The target was a DUF1330 domain-containing protein from Polyangia, and the sequence used may represent one domain of it. The binding site centred on a helical stretch and the glycine-containing loop that follows it, together with a neighbouring loop and residues near the N-terminus. The binder was a nanobody (VHH) of 117 residues. All structures and outcomes described here were computed, and none was measured in an experiment.

Target sequence: MGAEGRQHVLLVGLQVTDEASYARYRAGMMPILLSHGGAFGHDFVVARVLKGDERINRVFTLLFPDRAARERFFADPQYRAVRAELFEPAVAATFILGELEATAG

Starting nanobody sequence: QVQLVESGGGLVQSGDSLRLSCTASGRISKILFNGWYRQAPGKRRELVADINYGGTTNYADSVKGRFTISRDNTKDTVYLQMNSLKPEDTAVYYCNATFEGAYRLYWGKGTQVTVSS

This is the structural model for those sequences.
């Protein structure tokens, strides 16, 4: 168990339209994400949207030790290159809910 | 299973030095990121220092010039050398890490550092 306190969490939904390119994106981005202290939390393929934007077919969380680590990751030129080559042609829509806080449990 | 264990904390006087260690154990692969964070009572956890696999470091402004993060990959251990300690450095210090092929950010349980004036 880690320390109690705020985690920097992004909740992301995607409309993935090219699964092969997206899989290559995941493989290429993962070591870069990890090198900034980032990691995936939950990671789902959406079976069916019950309410909301029906285009969403992938939902996941990204965890970072702080906001600066997140900003550093997304600004990383190596990440940006992988994103441009593999993510952008594979994903038609991105839905980012921004920063989230854990509720008292 | 991966565990991170911090050590080296304690009670010291203002101006003293301490060296914290954080050792990763279990089924571990290459460490891609290590960080030291601290939390004082009633405050949010804040970055102290971090280091990536390539050796790039970042420091909080409040510790620059006094603290040094380093890593010994042969021992799977990250260190925090804390010099010129001040009472405001009093906190529980936590290490964290990510590993190649793992999809989680791992945290240690923390070690207390108390600096008397």
């Amino acid at each position: 168990m880690g320390a109690e306190g705020r985690q920097h969490v992004l909740l992301v939904g995607l409309q993935v339209t090219d699964e092969a390119s997206y899989a290559r994106y995941r493989a290429g981005m993962m070591p870069i994400l990890l090198s900034h202290g980032g990691a995936f939390g939950h990671d789902f393929v959406v079976a069916r949207v019950l309410k909301g934007d029906e285009r969403i077919n992938r939902v996941f969380t990204l965890l970072f030790p702080d906001r600066a680590a997140r900003e550093r990751f997304f600004a990383d030129p190596q990440y940006r290159a992988v994103r441009a080559e593999l993510f952008e042609p594979a994903v038609a829509a991105t839905f980012i809910l921004g920063e989230l806080e854990a509720t008292a449990g | 299973q991966v565990q991170l264990v911090e050590s080296g904390g304690g009670l010291v006087q203002s101006g003293d030095s301490l060296r914290l260690s954080c050792t990763a154990s279990g089924r571990i692969s290459k460490i891609l990121f290590n960080g030291w964070y601290r939390q004082a009572p009633g405050k949010r956890r804040e970055l102290v220092a971090d280091i990536n696999y390539g050796g790039t470091t970042n420091y909080a402004d409040s510790v620059k010039g006094r603290f040094t993060i380093s890593r010994d990959n042969t021992k799977d251990t990250v260190y925090l050398q804390m010099n010129s300690l001040k009472p405001e450095d009093t906190a529980v210090y936590y290490c964290n890490a990510t590993f190649e092929g793992a999809y989680r950010l791992y945290w240690g349980k923390g070690t207390q550092v108390t600096v008397s004036s």

Residues are numbered sequentially along each chain, without an antibody numbering scheme, and edits always refer to the nanobody. Each variant was built on, and compared with, the best design up to that point, called the reference.

In the starting model, nanobody CDR1 lay against target Leu34 to Gly37 and Pro65, while Asp50 in CDR2 formed a salt bridge with target Arg72. From CDR3, Thr98 hydrogen-bonded to the backbone of target Leu34, Tyr103 rested on target Met30, and Leu105 on target Pro65. The framework also took part, with Tyr37 and Trp107 near target Pro65 and Tyr94 against target Ala3.

L32Y, in CDR1, was predicted to strengthen binding. The leucine had packed only against target Leu34, whereas the tyrosine also reached Pro31 and Ser35, so its broad ring plausibly covered more of the helix surface. In the framework, Arg45 gained contact with target Arg6 and Trp107 with target Ala3. Nanobody Arg44 no longer lay near the like charge of target Arg6, although Tyr37 lost its hydrogen bond to target Asp66. The variant became the reference.

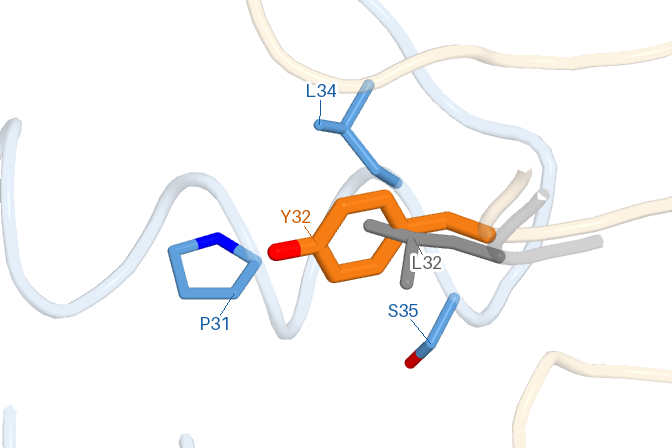
L32Y beside target Pro31, Leu34 and Ser35, with the old side chain in gray, the new one in orange and target residues in blue. In every panel, a dashed line is a polar contact in that particular model; the text goes by what most predictions agree on, which may be fewer bonds.

For D50N/L105W, in CDR2 and CDR3, predicted binding was much weaker. Asp50 had paired with target Arg72 and Leu105 had packed against target Phe64 and Pro65, but the variant could not be placed reliably on the target. Asparagine lacks the charge needed for a salt bridge, and tryptophan may have been too bulky for the leucine's place. Either edit could have been responsible, and neither was kept.

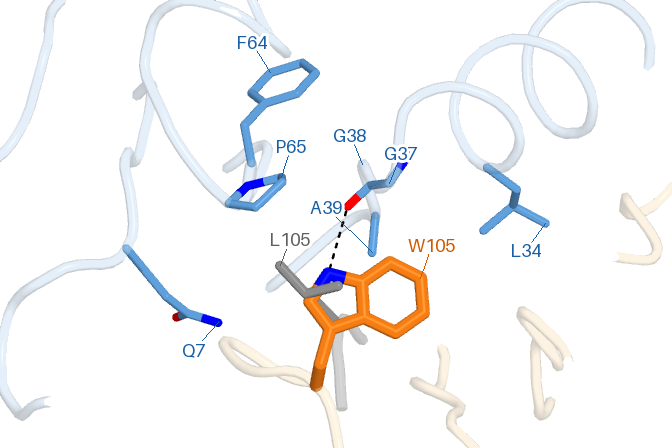
L105W with nearby target residues, including Gly37, Phe64 and Pro65.

Y32M/L105R came out far behind in the prediction. No dependable complex was modelled, so nothing could be said about what replaced the contacts of Tyr32 with the target helix or of Leu105 with target Phe64 and Pro65. Arginine would bring a charge to a largely nonpolar contact, a plausible cost, but this variant alone could not separate the edits.

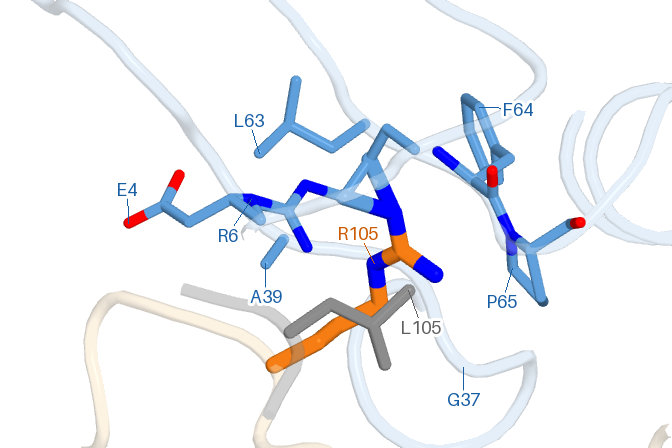
L105R with surrounding target residues, including Arg6, Leu63, Phe64 and Pro65.

With Y103E, in CDR3, predicted binding was essentially unchanged. The tyrosine had rested on target Met30, while the glutamate only grazed Met30, Ala39 and Phe40. Nanobody Tyr37 gained packing against target Asp66. The aromatic contact at position 103 therefore seemed dispensable, though the acid offered no advantage and the reference was retained.

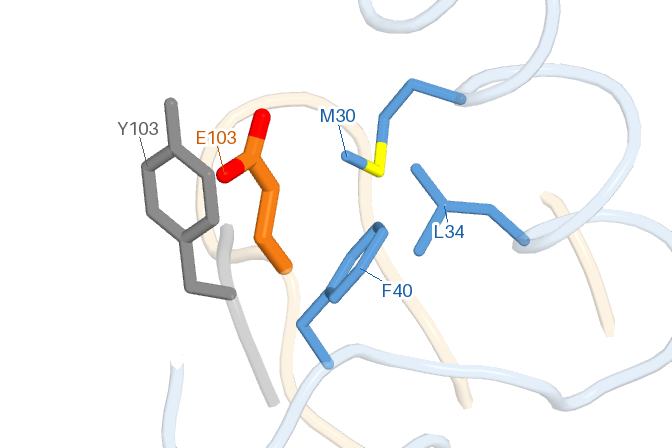
Y103E near target Met30, Leu34 and Phe40.

The predicted effect of F33Y/Y103N was positive. In CDR1, Tyr33 preserved the phenylalanine's packing against target Ser35, His36, Gly37 and Pro65. Asn103 kept contact with target Met30, added packing against Phe40 and formed a hydrogen bond to the Phe40 backbone. A short amide is well suited to pairing with exposed backbone at the edge of a strand, which offered a possible explanation, although neither edit was tested alone. Framework Tyr37 and Arg45 also gained contacts, with target Asp66 and Ala3 respectively. Both edits were carried forward.

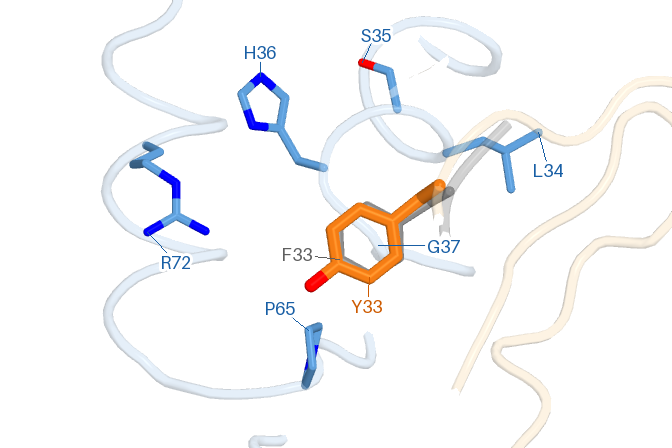
F33Y among target Leu34, Ser35, His36, Gly37, Pro65 and Arg72.

L105N was predicted to weaken binding. The leucine had packed against target Gly37 and Pro65, and the asparagine exchanged this packing for a hydrogen bond to the Gly37 backbone. Nanobody Tyr37 also lost its packing against target Asp66. The new bond apparently did not repay the loss of nonpolar contact and the cost of removing water from an amide, so Leu105 stayed.

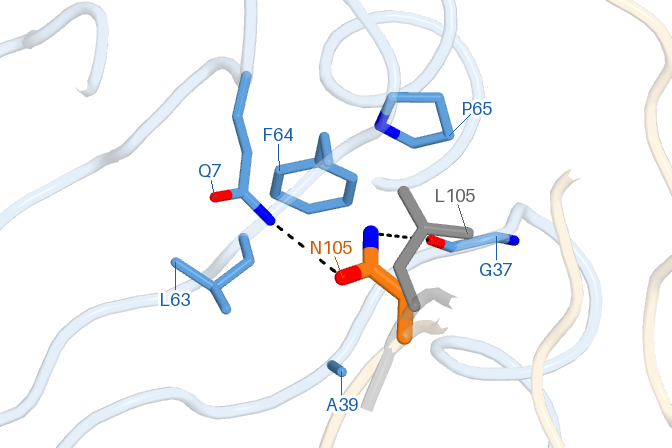
L105N near target Gln7, Gly37, Leu63, Phe64 and Pro65.

Predicted binding was sharply reduced by Y33S/T98N. Ser33 hydrogen-bonded to the backbone of target Leu34 and still touched Ser35, but it lost the ring's contacts with His36, Gly37 and Pro65. In CDR3, Asn98 kept the threonine's packing against target Leu34 and Gly37, while its hydrogen bonding moved from the Leu34 backbone to that of Gly37 and Gly38. Nanobody Leu105 picked up target Gln7, Leu63 and Phe64, whereas Asn103 let go of target Phe40 and Tyr37 of target Asp66. The new hydrogen bonds seemed a poor substitute for the lost packing, though the share of each edit was unknown. The pair was discarded.

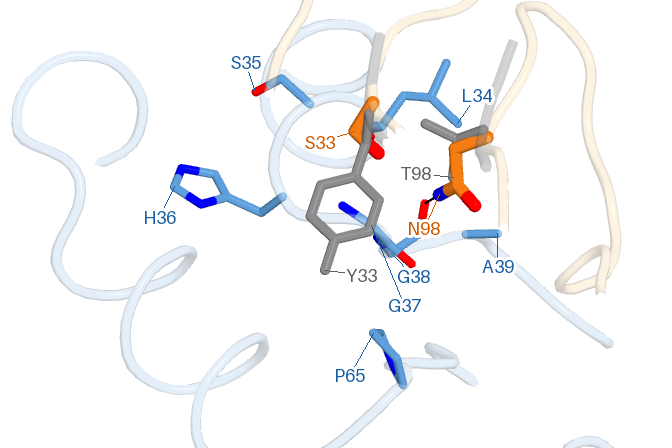
Y33S/T98N beside target Leu34 to Ala39 and Pro65.

D50G/E100Y also had a strongly negative predicted effect. Asp50 had supplied the salt bridge to target Arg72, while Glu100 in CDR3 had only brushed target Leu34, and the variant gave no trustworthy binding pose. This variant and D50N/L105W both removed the acid and both fared badly, which suggested that the charge pair mattered. Each carried another edit, however, so the case was not settled.

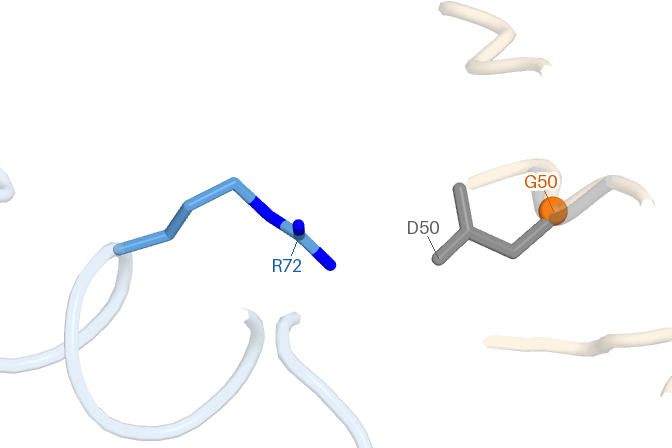
D50G and target Arg72, with the variant laid onto the earlier design's pose.

Y33R/N103E was predicted to weaken binding greatly. Its position on the target was too uncertain to assign contacts. The edits removed both the ring that lay over target Ser35 to Gly37 and Pro65 and the amide that bonded to the backbone of target Phe40. Glutamate at 103 had been tolerated in an earlier reference, so suspicion fell more on Arg33, whose long, charged side chain would be a poor replacement for a flat ring.

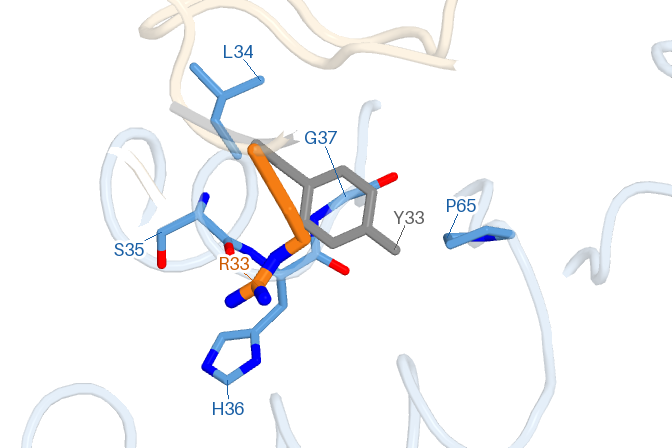
Y33R near target Leu34 to Gly37 and Pro65, with the variant laid onto the earlier design's pose.

The single edit T98H left the nanobody far behind the reference in the prediction. Thr98 had packed against target Leu34 and Gly37 and hydrogen-bonded to the Leu34 backbone, and with histidine no convincing complex emerged. A small hydroxyl-bearing side chain can sit close to the backbone where a helix ends. The larger imidazole probably could not fit that space or reproduce the bond, and the threonine was retained.

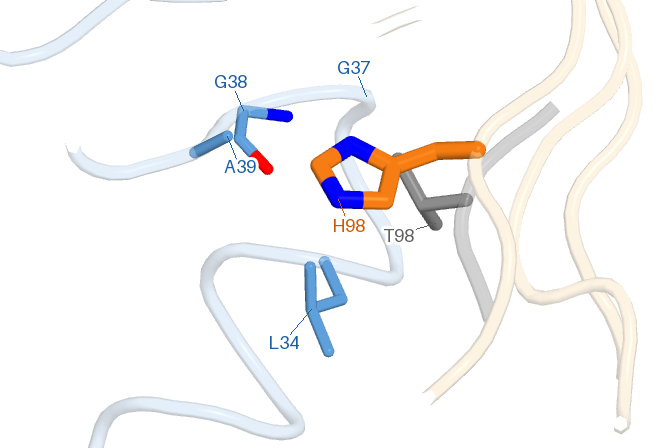
T98H beside target Leu34, Gly37, Gly38 and Ala39.

Y33H/N103F made no appreciable difference to predicted binding. His33 kept the contacts with target Ser35, His36 and Gly37 but not Pro65. Phe103 gave up the asparagine's backbone hydrogen bond and its packing on target Met30, and lay only loosely near Phe40, Gly41 and Leu63. Nanobody Leu105 gained contacts with target Gln7, Leu63 and Phe64, which may have offset these losses. A smaller aromatic ring thus appeared acceptable at 33, at least in this pairing, and the bond from position 103 was not essential. The reference did not change.

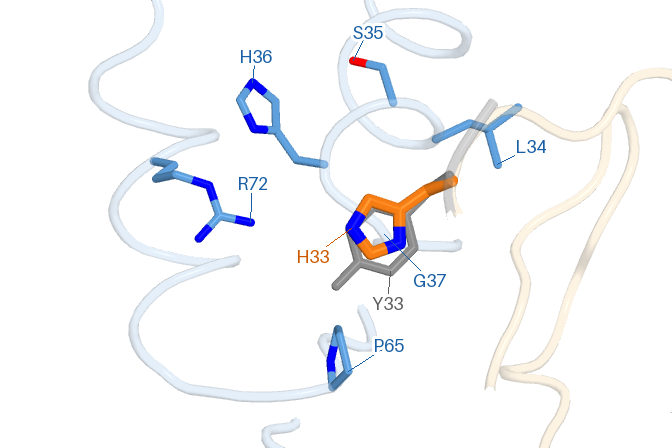
Y33H among target Leu34 to Gly37, Pro65 and Arg72.

With Y33Q, predicted binding was weaker. Like histidine, the glutamine touched target Ser35, His36 and Gly37 without reaching Pro65, and nanobody Leu105 again gained target Gln7, Leu63 and Phe64. Asn103 lost its packing and hydrogen bond with target Phe40. Because these changes resembled those of the preceding variant, the contacts alone did not explain the different result. A rigid ring may simply have fitted this surface better than a flexible amide, and Tyr33 was kept.

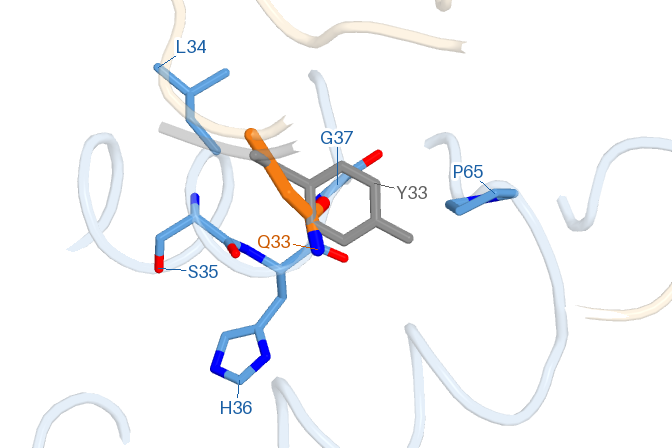
Y33Q beside target Leu34 to Gly37 and Pro65.

A102F, in CDR3, came out ahead in the prediction. Both the alanine and the phenylalanine made only marginal contact with target Leu34, and the one change elsewhere was that nanobody Arg45 no longer packed against target Arg6. The gain had no clear explanation in the contacts. Separating the arginines or steadying the CDR3 loop might have helped, but both ideas were conjecture. The variant became the reference.

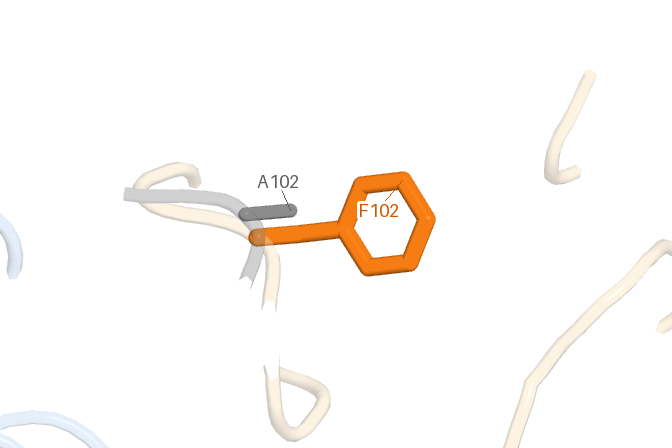
A102F, with no target residue close enough to be drawn.

Predicted binding was improved by Y32M/F99L. Met32 packed against target Pro31 and Leu34, giving up the tyrosine's contact with Ser35, and a flexible nonpolar side chain would suit those hydrophobic helix residues. In CDR3, Leu99 remained at the fringe of target Leu34, as the phenylalanine had been. With no new contact formed, the source of the improvement was unclear and could not be assigned to either edit. The result did show that methionine was tolerated at 32, pointing to arginine as the likelier problem in Y32M/L105R. Both edits were carried forward.

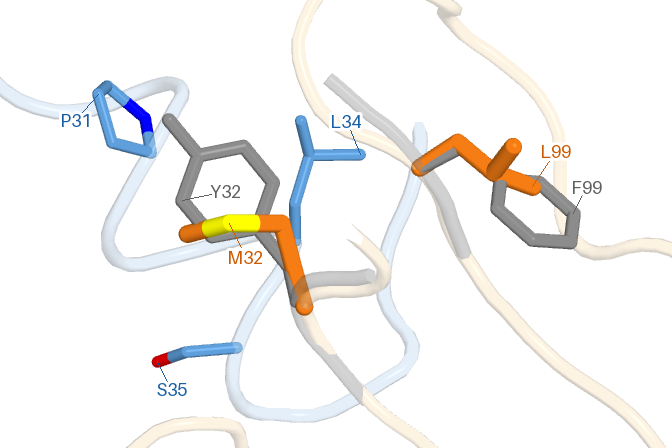
Y32M/F99L with target Pro31, Leu34 and Ser35.

N52I/L99I was predicted to weaken binding substantially. In CDR2, Asn52 had packed against target Ser35, which the isoleucine scarcely reached, and position 99 stayed peripheral to target Leu34. Nanobody Asn58 lost its contact with target Arg72, and Arg104 lost a salt bridge with target Glu4 that was present in the reference. Isoleucine branches close to the backbone and could have disturbed either loop, and at 52 it also put a nonpolar group next to a serine. Neither edit was kept.

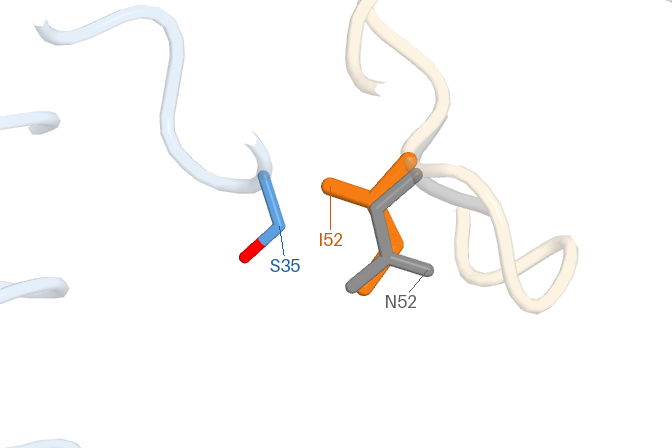
N52I beside target Ser35.

For Y33E, the predicted effect was large and negative. The tyrosine's contacts with target Ser35, His36, Gly37 and Pro65 gave way to a model with no well-defined binding position. Burying a carboxylate against this mostly uncharged surface would probably be costly. Across the variants at position 33, those with phenylalanine, tyrosine or histidine had held up, while all those lacking a ring had fallen behind.

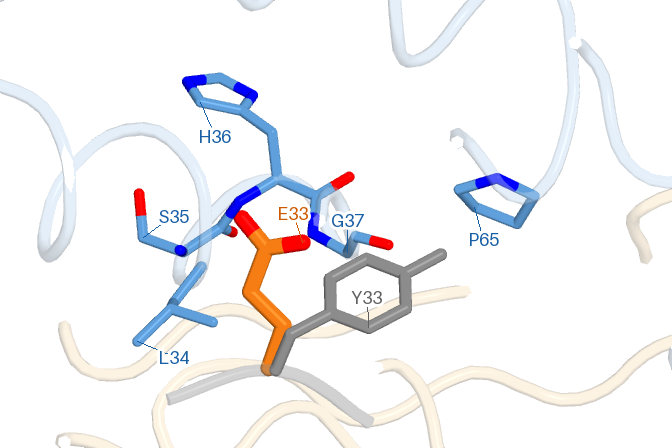
Y33E near target Leu34 to Gly37 and Pro65, with the variant laid onto the earlier design's pose.

N52L/N96Y came out well behind, with a large drop in predicted binding. The nanobody also adopted a different pose. Leu52 left target Ser35 for Ala68, Glu71 and Arg72. In CDR3, where Asn96 had lightly touched target Pro65, Tyr96 packed against target Pro77 and hydrogen-bonded to the backbone of Ala75. These contacts belonged to another arrangement and were not additions to the existing interface. The bulky tyrosine or the loss of the polar side chain at 52 may have made the original pose unfavorable, and the variant was dropped.

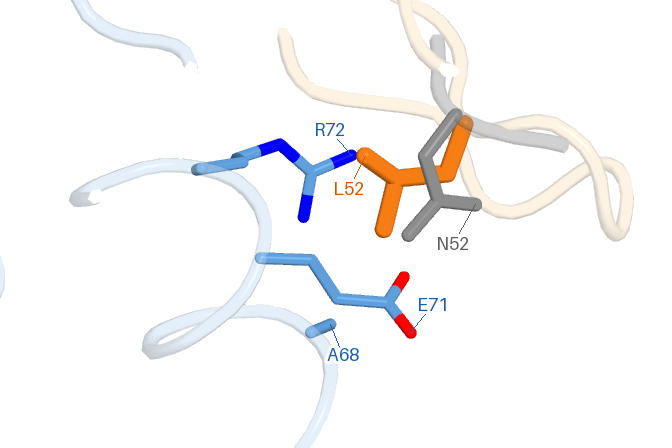
N52L with target Ala68, Glu71 and Arg72, with the old binder laid onto the new pose.

N96D reduced predicted binding markedly, despite leaving the side chain almost the same size. The slight contact of Asn96 with target Pro65 disappeared, and the aspartate found no consistent partner. Nanobody Tyr37 lost its packing and hydrogen bond with target Asp66, both present in the reference, and Arg104 lost its salt bridge with target Glu4, while Leu105 gained contact with target Ala39. An unpaired negative charge in a partly enclosed position was a plausible cause of this wider disturbance. Asn96 was retained.

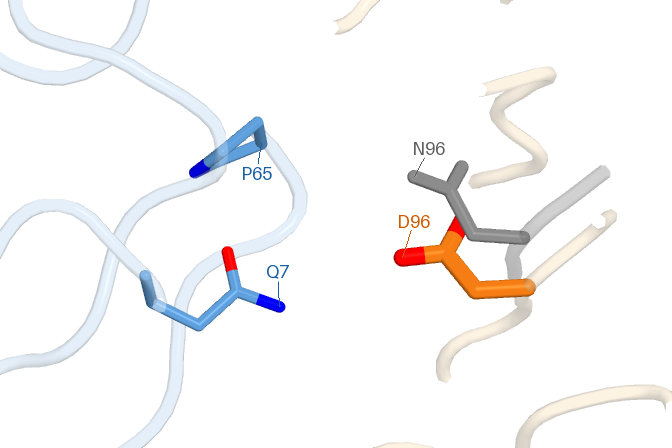
N96D near target Gln7 and Pro65.

N58S/N96M left predicted binding about where it was. In CDR2, Ser58 lost the asparagine's contact with target Arg72, while Met96 reached target Gly37 and packed against Pro65. Nanobody Leu105 gained target Gln7, Gly38 and Leu63, but Tyr37 lost its hold on target Asp66 and Asn103 its contact with target Met30. Gains and losses may have cancelled. Position 96 evidently accepted a flexible, uncharged side chain, and losing the Asp66 contacts was not in itself enough to explain the N96D result. The reference was retained.

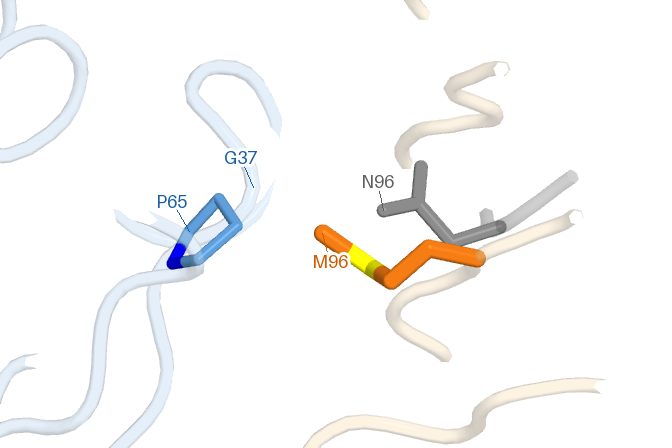
N96M beside target Gly37 and Pro65.

The best design overall was the reference established by Y32M/F99L, which differed from the starting nanobody by L32M/F33Y/F99L/A102F/Y103N. Its predicted binding was much stronger than that of the start, and its interface was modelled with confidence.

Final nanobody sequence: QVQLVESGGGLVQSGDSLRLSCTASGRISKIMYNGWYRQAPGKRRELVADINYGGTTNYADSVKGRFTISRDNTKDTVYLQMNSLKPEDTAVYYCNATLEGFNRLYWGKGTQVTVSS

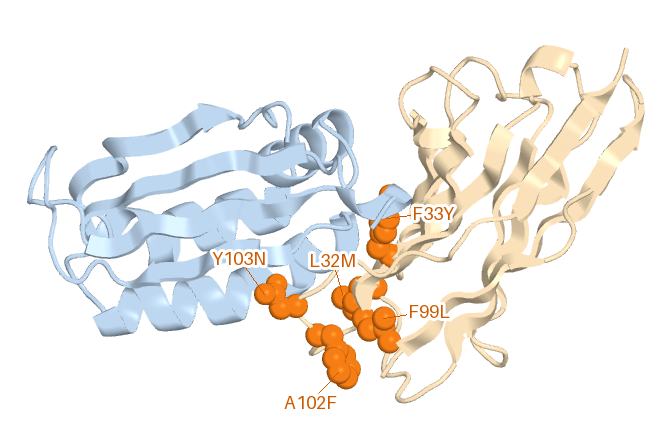
The final complex, with the target in pale blue, the nanobody in pale orange and the side chains that differ from the start as orange spheres.

Taken together, the predictions favored a binder that covered the end of the target helix and the adjacent Pro65 surface with closely fitting, uncharged side chains. They favored an aromatic ring at nanobody position 33 over target Ser35 to Gly37, a small threonine at 98 bonded to the target Leu34 backbone, and leucine at 105 against target Pro65. At 32, tyrosine or methionine reached both Pro31 and Leu34 of the target. Asn103 offered a bond to the target Phe40 backbone, although that position was more tolerant. Phe102 was favored and Leu99 accompanied a gain, both for reasons the contacts did not reveal.

Around this centre, the favored design paired Asp50 with target Arg72 and Arg104 with target Glu4, and kept Asn52 beside target Ser35. Its framework contributed through Tyr37 on target Pro65 and Asp66, and through Arg45, Tyr94 and Trp107 near the target's N-terminus. The clearest things to avoid, according to the predictions, were an acid at 33 or 96, glutamine at 33, histidine at 98 and asparagine at 105. Removing the acid at 50, placing a branched hydrophobic residue at 52, or putting tryptophan or arginine at 105 also looked unfavorable, though only in combination with other edits. New hydrogen bonds that came at the expense of central packing did not improve predicted binding.